The target is a stress-response A/B barrel domain-containing protein.

Target sequence: MVVYHIVAFKTKSAAGLEPLRQGFLALPEKCLHPKTGKPYITIARGGKQISSEGKDRGMQVCFVMEFENEDDLAYYIDEDPVHEKFKKQAGGEWDVLDVVAMDFNQGVY

Starting nanobody sequence: EVQLVESGGGLVQAGGSLRLSCAASGFKFHISVMGWYRQAPGKQRVVVASIGVVGNTKYSNSVKGRFTISRDNAKNTVYLQMNSLKPEDTAVYYCAKITSRWDIPGFETKIYWGQGTQVTVSS

Predicted structure:
Amino acid sequence: MVVYHIVAFKTKSAAGLEPLRQGFLALPEKCLHPKTGKPYITIARGGKQISSEGKDRGMQVCFVMEFENEDDLAYYIDEDPVHEKFKKQAGGEWDVLDVVAMDFNQGVY
Amino acid sequence: EVQLVESGGGLVQAGGSLRLSCAASGFKFHISVMGWYRQAPGKQRVVVASIGVVGNTKYSNSVKGRFTISRDNAKNTVYLQMNSLKPEDTAVYYCAKITSRWDIPGFETKIYWGQGTQVTVSS
């Protein structure tokens, strides 16, 4: 069943946002499945937080990814070396202070 | 809550074999990275083997070719087949659930441990 992965970030300063955006949107091309050697992130989209409702909790950018199944998402989260490097860069180089992540299947409540 | 219960340890002669089992509960086993660690007396706990979601395995150099990690997702169980055992393999062996986290405060890598099972290899 297709899984949607929503992630939002907060950085210490605006200087971290551009490299974070570039690094995140490069993941679909760089992350390769360990069995097939091919890309496995089917969709990645994102944008700057623009809501005026005051409910963003300080998050500045938000991204949506799509995976064919829960196993591919779990590999991405816990094992993919490209994603591991991205996570270290986010906290170390781009000053990410907080992350919100949510996963769901369409129409499952 | 994460629960990991090891079994299968014991006393064995050098050159012998043992199979360790780890029964897991309290989490979605089939999407979790599982591993075995060991701690010899007076030493740090170190990784022995790990097995990923798609069945990909990793081994420490000291056990490659002798130990095999496997999993049975239907039984929520991870195994360590230990062959050609040496006195140097004597340790408490721990089952582990391994999570990767962000490099930010409050999101550090977390490893969940079992209680451990003693393996003693005699000459």

All structures and outcomes described here are computed predictions, not measurements, and real binding may differ.

The first variant makes three edits to the nanobody, numbered sequentially along its chain: N to G at position 56, D to G at position 103 and I to G at position 104. Its engagement with the target is predicted to fade. In the starting design, N56 in CDR2 hydrogen-bonds to target E79, while D103 and I104 in CDR3 rest against target K88 and V96. The variant cannot be placed reliably on the target. Glycine removes these side chains and loosens the backbone, and either effect could matter. The starting design remains the template, the best design so far and the base for the next edits.

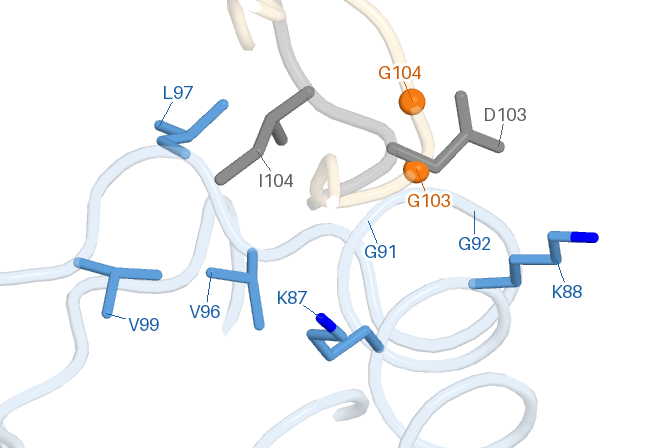
D to G at position 103 and I to G at position 104 near target K88 and V96, with old side chains gray, new ones orange and target residues blue. Throughout, dashed lines are the polar contacts of just the one model drawn; the description keeps to bonds found in a majority of the models.

The variant with V to D at position 54 is predicted to bind more weakly than the template. The binder's V54 lies against target P34 and K35, and its backbone hydrogen-bonds to K35. Aspartate might seem a natural partner for that lysine, yet no dependable binding mode emerges. It may sacrifice nonpolar contact while bringing negative charge to an already acidic region.

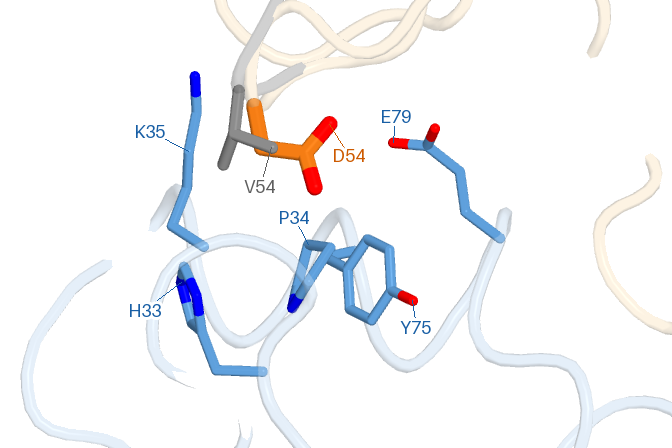
V to D at position 54, overlaid on the earlier pose beside target P34, K35 and E79.

With R to W at position 101, recognition of the target is predicted to be poorer. This CDR3 arginine only grazes target K87, and the tryptophan variant's placement is uncertain, so the contacts do not explain the loss.

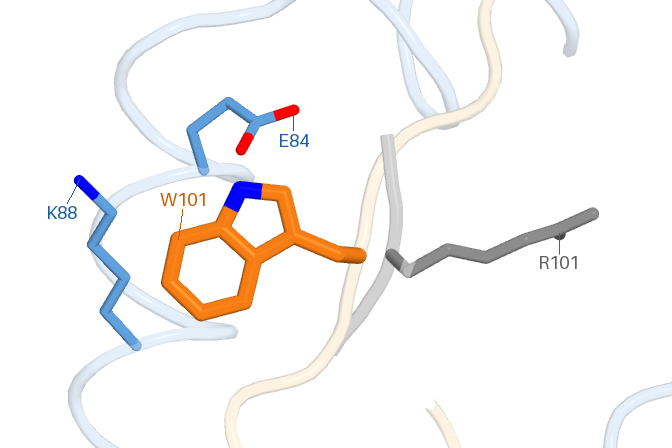
R to W at position 101, near target E84 and K88.

Judged against the template, T to A at position 99 together with S to T at position 100 confers diminished predicted binding. The binder's T99 merely brushes target D78, but S100 holds D78 through a backbone hydrogen bond and also bonds to target E84 and K87. The variant finds no convincing fit. Threonine's extra methyl group may crowd this polar network, though the alanine could contribute too.

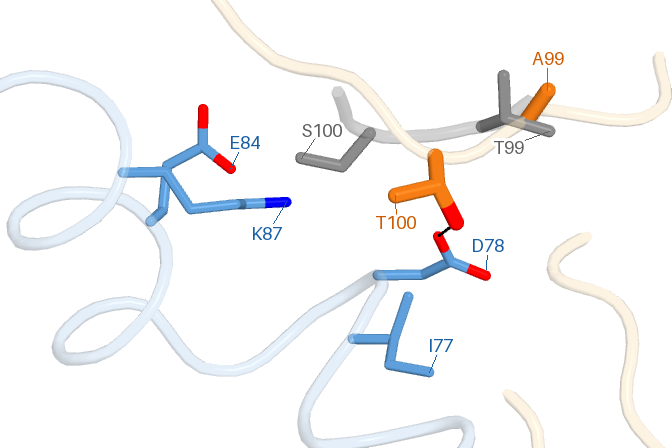
T to A at position 99 and S to T at position 100, with target D78, E84 and K87.

The thing to know about G to F at position 52, paired with R to L at position 101, is that it weakens the modelled interaction. The binder's G52 and R101 sit at the edge of contact with target E79 and K87, respectively, and the edited complex is poorly defined. A phenyl ring may not fit where glycine sits, but replacing R101 has already proved costly on its own.

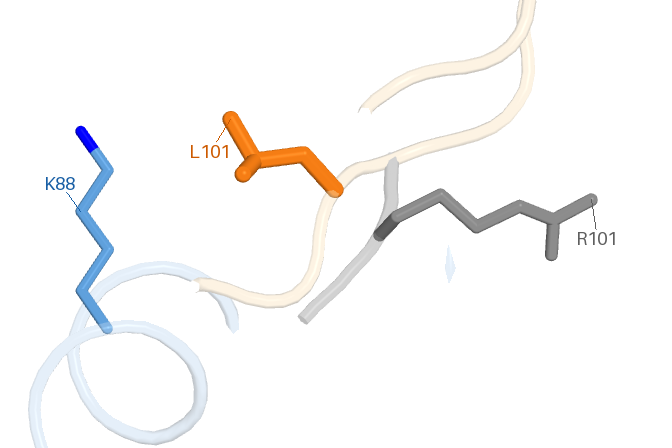
R to L at position 101, beside target K88.

With V to Y at position 54, engagement with the target is expected to intensify. Tyrosine keeps valine's contacts with target P34 and K35 and extends to H33, D71 and Y75. It also hydrogen-bonds to target D72 and to the backbone of D71 and D72. A broad ring with a polar tip seems well suited to this site between a loop and a helix. Elsewhere, binder H30 gains a hydrogen bond to target E70 and binder I104 meets target L97 and D98, while binder S100 loses its bond to E84. This variant becomes the template.

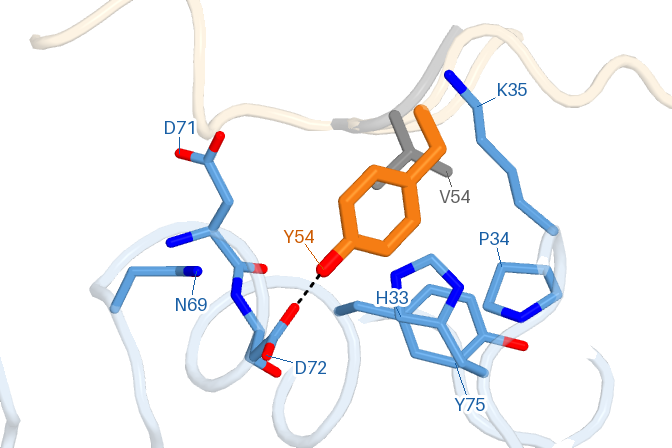
V to Y at position 54, among target H33, P34, K35, D71, D72 and Y75.

The variant with V to I at position 53 and Y to T at position 54 is expected to show far weaker binding than the template. The binder's V53 leans on target D71 and makes a backbone hydrogen bond to target E79. Neither new residue can be located with confidence. Threonine is probably too short to span the tyrosine's site, and isoleucine may add crowding next door.

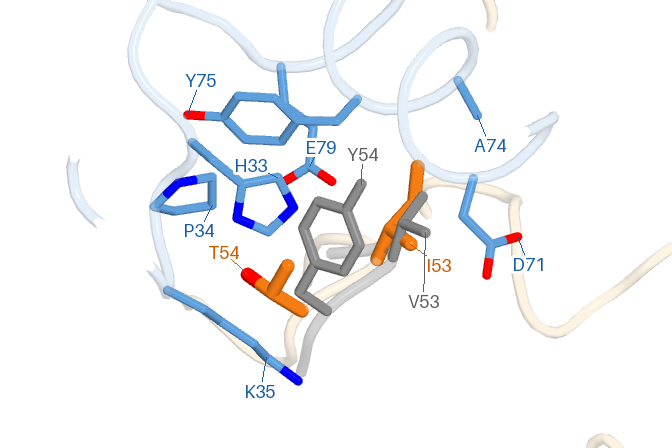
V to I at position 53 and Y to T at position 54, with target P34, K35, D71 and E79.

In the variant with H to R at position 30 and Y to V at position 54, predicted recognition is poorer. In CDR1, arginine replaces a hydrogen bond to target E70 with salt bridges to E70 and D71. Valine, however, retains only target K35 from the tyrosine's partners, and CDR3 loses packing against target K87, K88 and D98. The new charge pairs apparently cannot make up for the missing ring.

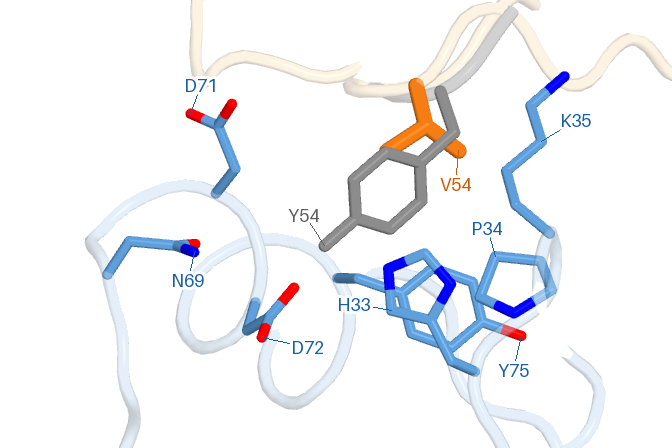
Y to V at position 54, facing target H33, P34, K35, D72 and Y75.

Judged against the template, V to H at position 53, Y to I at position 54 and P to I at position 105 together confer greatly diminished predicted binding. No trustworthy arrangement on the target is found. Isoleucine cannot make the side-chain hydrogen bonds of binder Y54, and histidine puts a polar ring where valine meets target D71. The binder's P105 only skims target G91 and V96, but may help shape CDR3. Any of these could share in the loss.

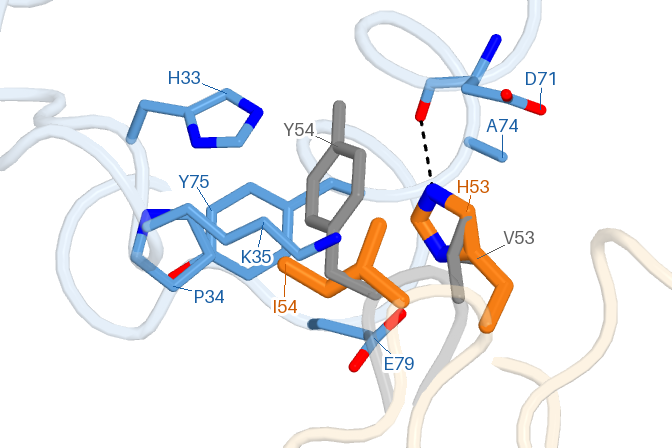
V to H at position 53 and Y to I at position 54, near target K35, D71, Y75 and E79.

The thing to know about combining Y to M at position 54, T to K at position 99 and S to Y at position 100 is that it is expected to weaken the interaction sharply. The variant's contacts are too uncertain to read. Methionine lacks the tyrosine's ring and hydroxyl, while much larger side chains replace small ones beside target D78, so both CDR2 and CDR3 may lose their footing.

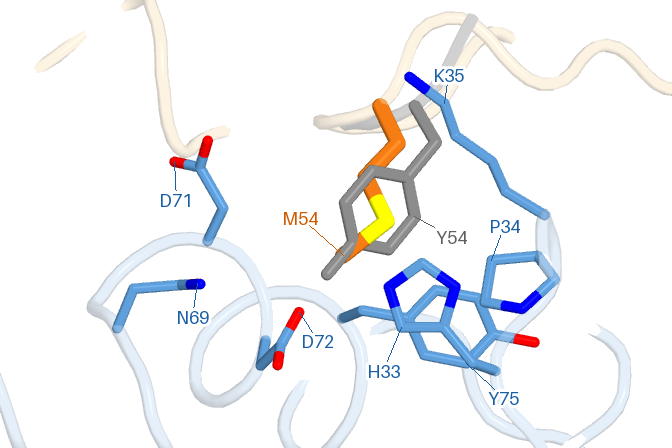
Y to M at position 54, with target H33, P34, K35, D71 and D72.

With Y to H at position 54, I to V at position 104 and F to D at position 107, predicted engagement remains about steady. Histidine lies against the same target residues as tyrosine and keeps a hydrogen bond to D72, supporting the idea that a polar aromatic ring suits this site. The binder's V104 touches target V96 and L97, where isoleucine touches L97 and D98. Aspartate gives up phenylalanine's contact with target K87 and K88, perhaps offset by binder S100 regaining target E84 and binder P105 reaching L97. The template is unchanged.

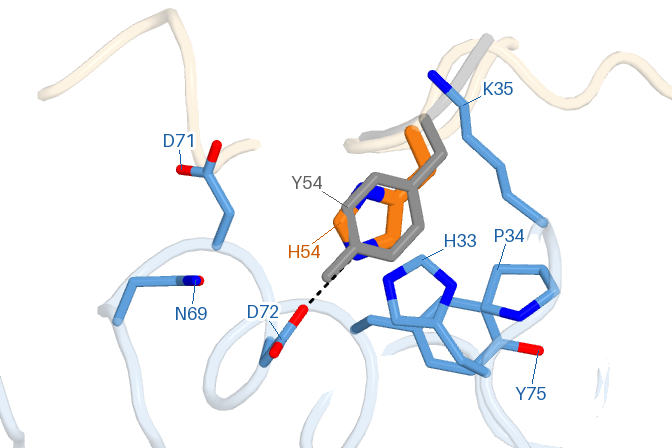
Y to H at position 54, among target H33, P34, K35, D71, D72 and Y75.

The variant with Y to S at position 54 and N to G at position 56 is predicted to bind much more weakly than the template. It settles into no clear position. Serine has a hydroxyl, but probably lacks the reach to deliver it to target D72, and glycine removes the side chain that can bond to target E79.

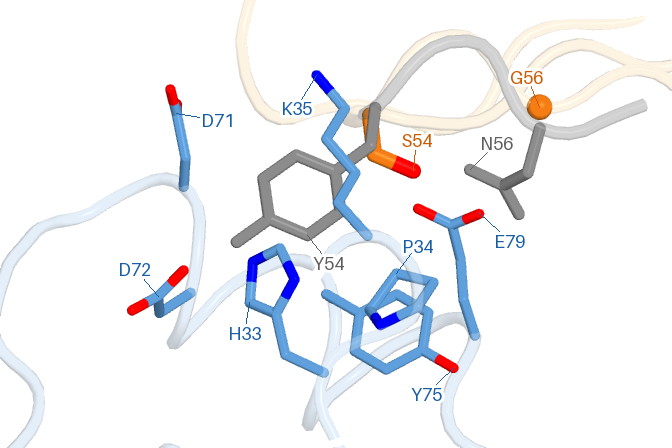
Y to S at position 54 and N to G at position 56, near target K35, D72 and E79.

With V to K at position 53 and Y to L at position 54, recognition is expected to be far poorer. Lysine could in principle pair with target D71, which the binder's V53 touches, but no reliable complex supports that pairing. Leucine offers bulk without a polar tip, so the loss of tyrosine's hydrogen bonds is again a plausible cause.

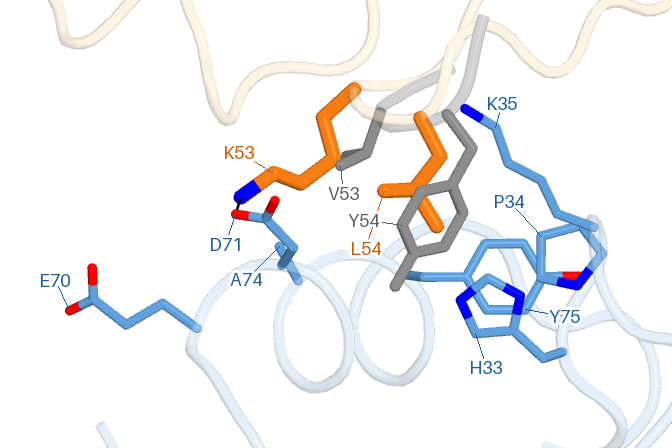
V to K at position 53 and Y to L at position 54, with target K35, E70, D71 and Y75.

Judged against the template, H to R at position 30 with F to W at position 107 confers improved predicted binding. Arginine again trades the hydrogen bond to target E70 for salt bridges with E70 and D71, a good charge match. This time binder Y54 is present, and it gains a hydrogen bond to target H33. Tryptophan meets the nonpolar target V99 in place of K87 and K88, while binder I104 loses target D98. Neither edit is tested alone, so the credit cannot be divided. Both enter the template.

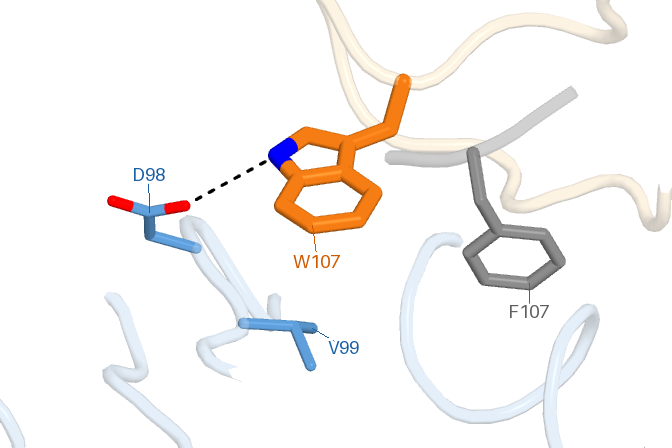
F to W at position 107, with the old binder overlaid on the new pose near target D98 and V99.

The thing to know about G to E at position 52 is that it severely weakens the computed interaction. The binder's G52 lies just within reach of target E79. The variant has no well-defined placement, but glutamate would plausibly bring both bulk and a repelling charge up to that carboxylate.

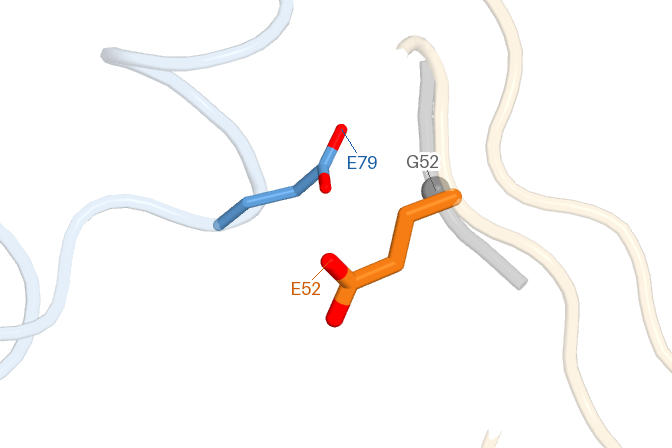
G to E at position 52, beside target E79.

With N to S at position 56, D to K at position 103 and I to F at position 104, engagement is predicted to intensify. Phenylalanine rests on target L97, whereas the template's isoleucine touches V96. The other changes are losses: serine only brushes target E79 instead of bonding to it, lysine has no stable partner where aspartate meets target K88, and binder I31 leaves target A74. A larger nonpolar face against L97 may outweigh these, though the contacts alone do not establish why the variant gains. All three edits join the template.

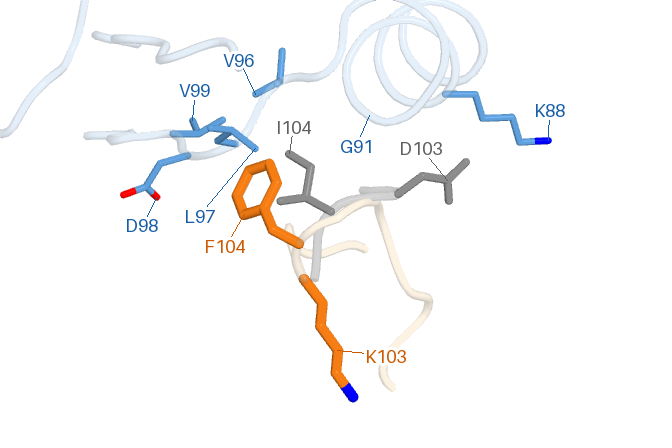
D to K at position 103 and I to F at position 104, with target K88, V96 and L97.

The variant with G to H at position 52 and W to K at position 107 is expected to show far weaker binding than the template. Histidine presses against target E79 and hydrogen-bonds to it, but lysine makes no lasting contact, whereas W107 in this template lies against target K87. Among other shifts, binder T99 loses a hydrogen bond to target D78, and binder I31 exchanges target D71 for A74. Crowding at position 52, loss of the tryptophan or both may be responsible: a new hydrogen bond does not guarantee a better design.

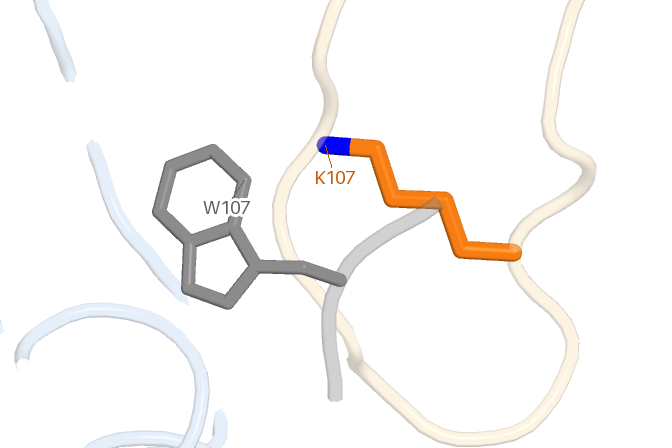
W to K at position 107, with the old binder overlaid on the new pose and no target residue close enough to draw.

The best design overall therefore carries R30, Y54, S56, K103, F104 and W107 as its changed residues. It is predicted to bind far better than the starting nanobody, with moderate confidence in the modelled interface.

Final nanobody sequence: EVQLVESGGGLVQAGGSLRLSCAASGFKFRISVMGWYRQAPGKQRVVVASIGVYGSTKYSNSVKGRFTISRDNAKNTVYLQMNSLKPEDTAVYYCAKITSRWKFPGWETKIYWGQGTQVTVSS

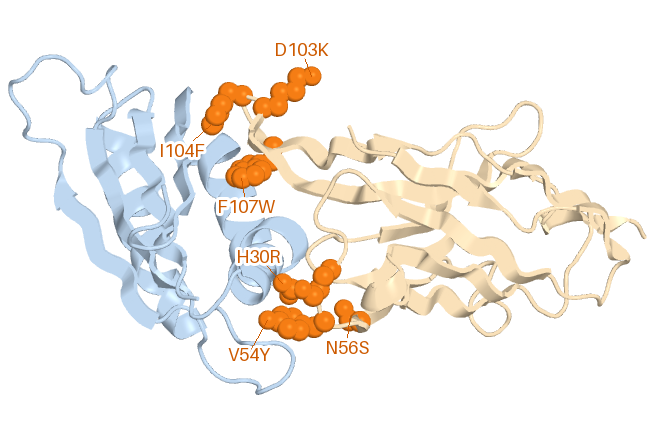
The final complex, with the target pale blue, the binder pale orange and side chains that differ from the start as orange spheres.

For this target, the predictions most clearly favor an aromatic side chain that can hydrogen-bond at binder position 54, between target H33, P34 and K35 on one side and D71, D72 and Y75 on the other. Tyrosine helps as a lone edit, and histidine appears to be tolerated. The predictions also favor positive charge facing target E70 and D71, supplied by binder K28 and R30, with binder I31, V33 and V53 providing compact nonpolar contacts along the same acidic stretch.

In CDR3, the favored pattern is small polar residues at positions 99 and 100, bonding to target D78, followed by aromatic residues at 102, 104 and 107 against target V99, L97 and K87. The support for binder R30, F104 and W107 comes only from combined edits, and W102 is never varied.

The predictions argue for keeping binder G52 and R101, despite their slight contacts, and for avoiding aspartate or small or aliphatic replacements for the ring at position 54. They also disfavor larger side chains at positions 53 and 100, though more tentatively, since those edits never come alone.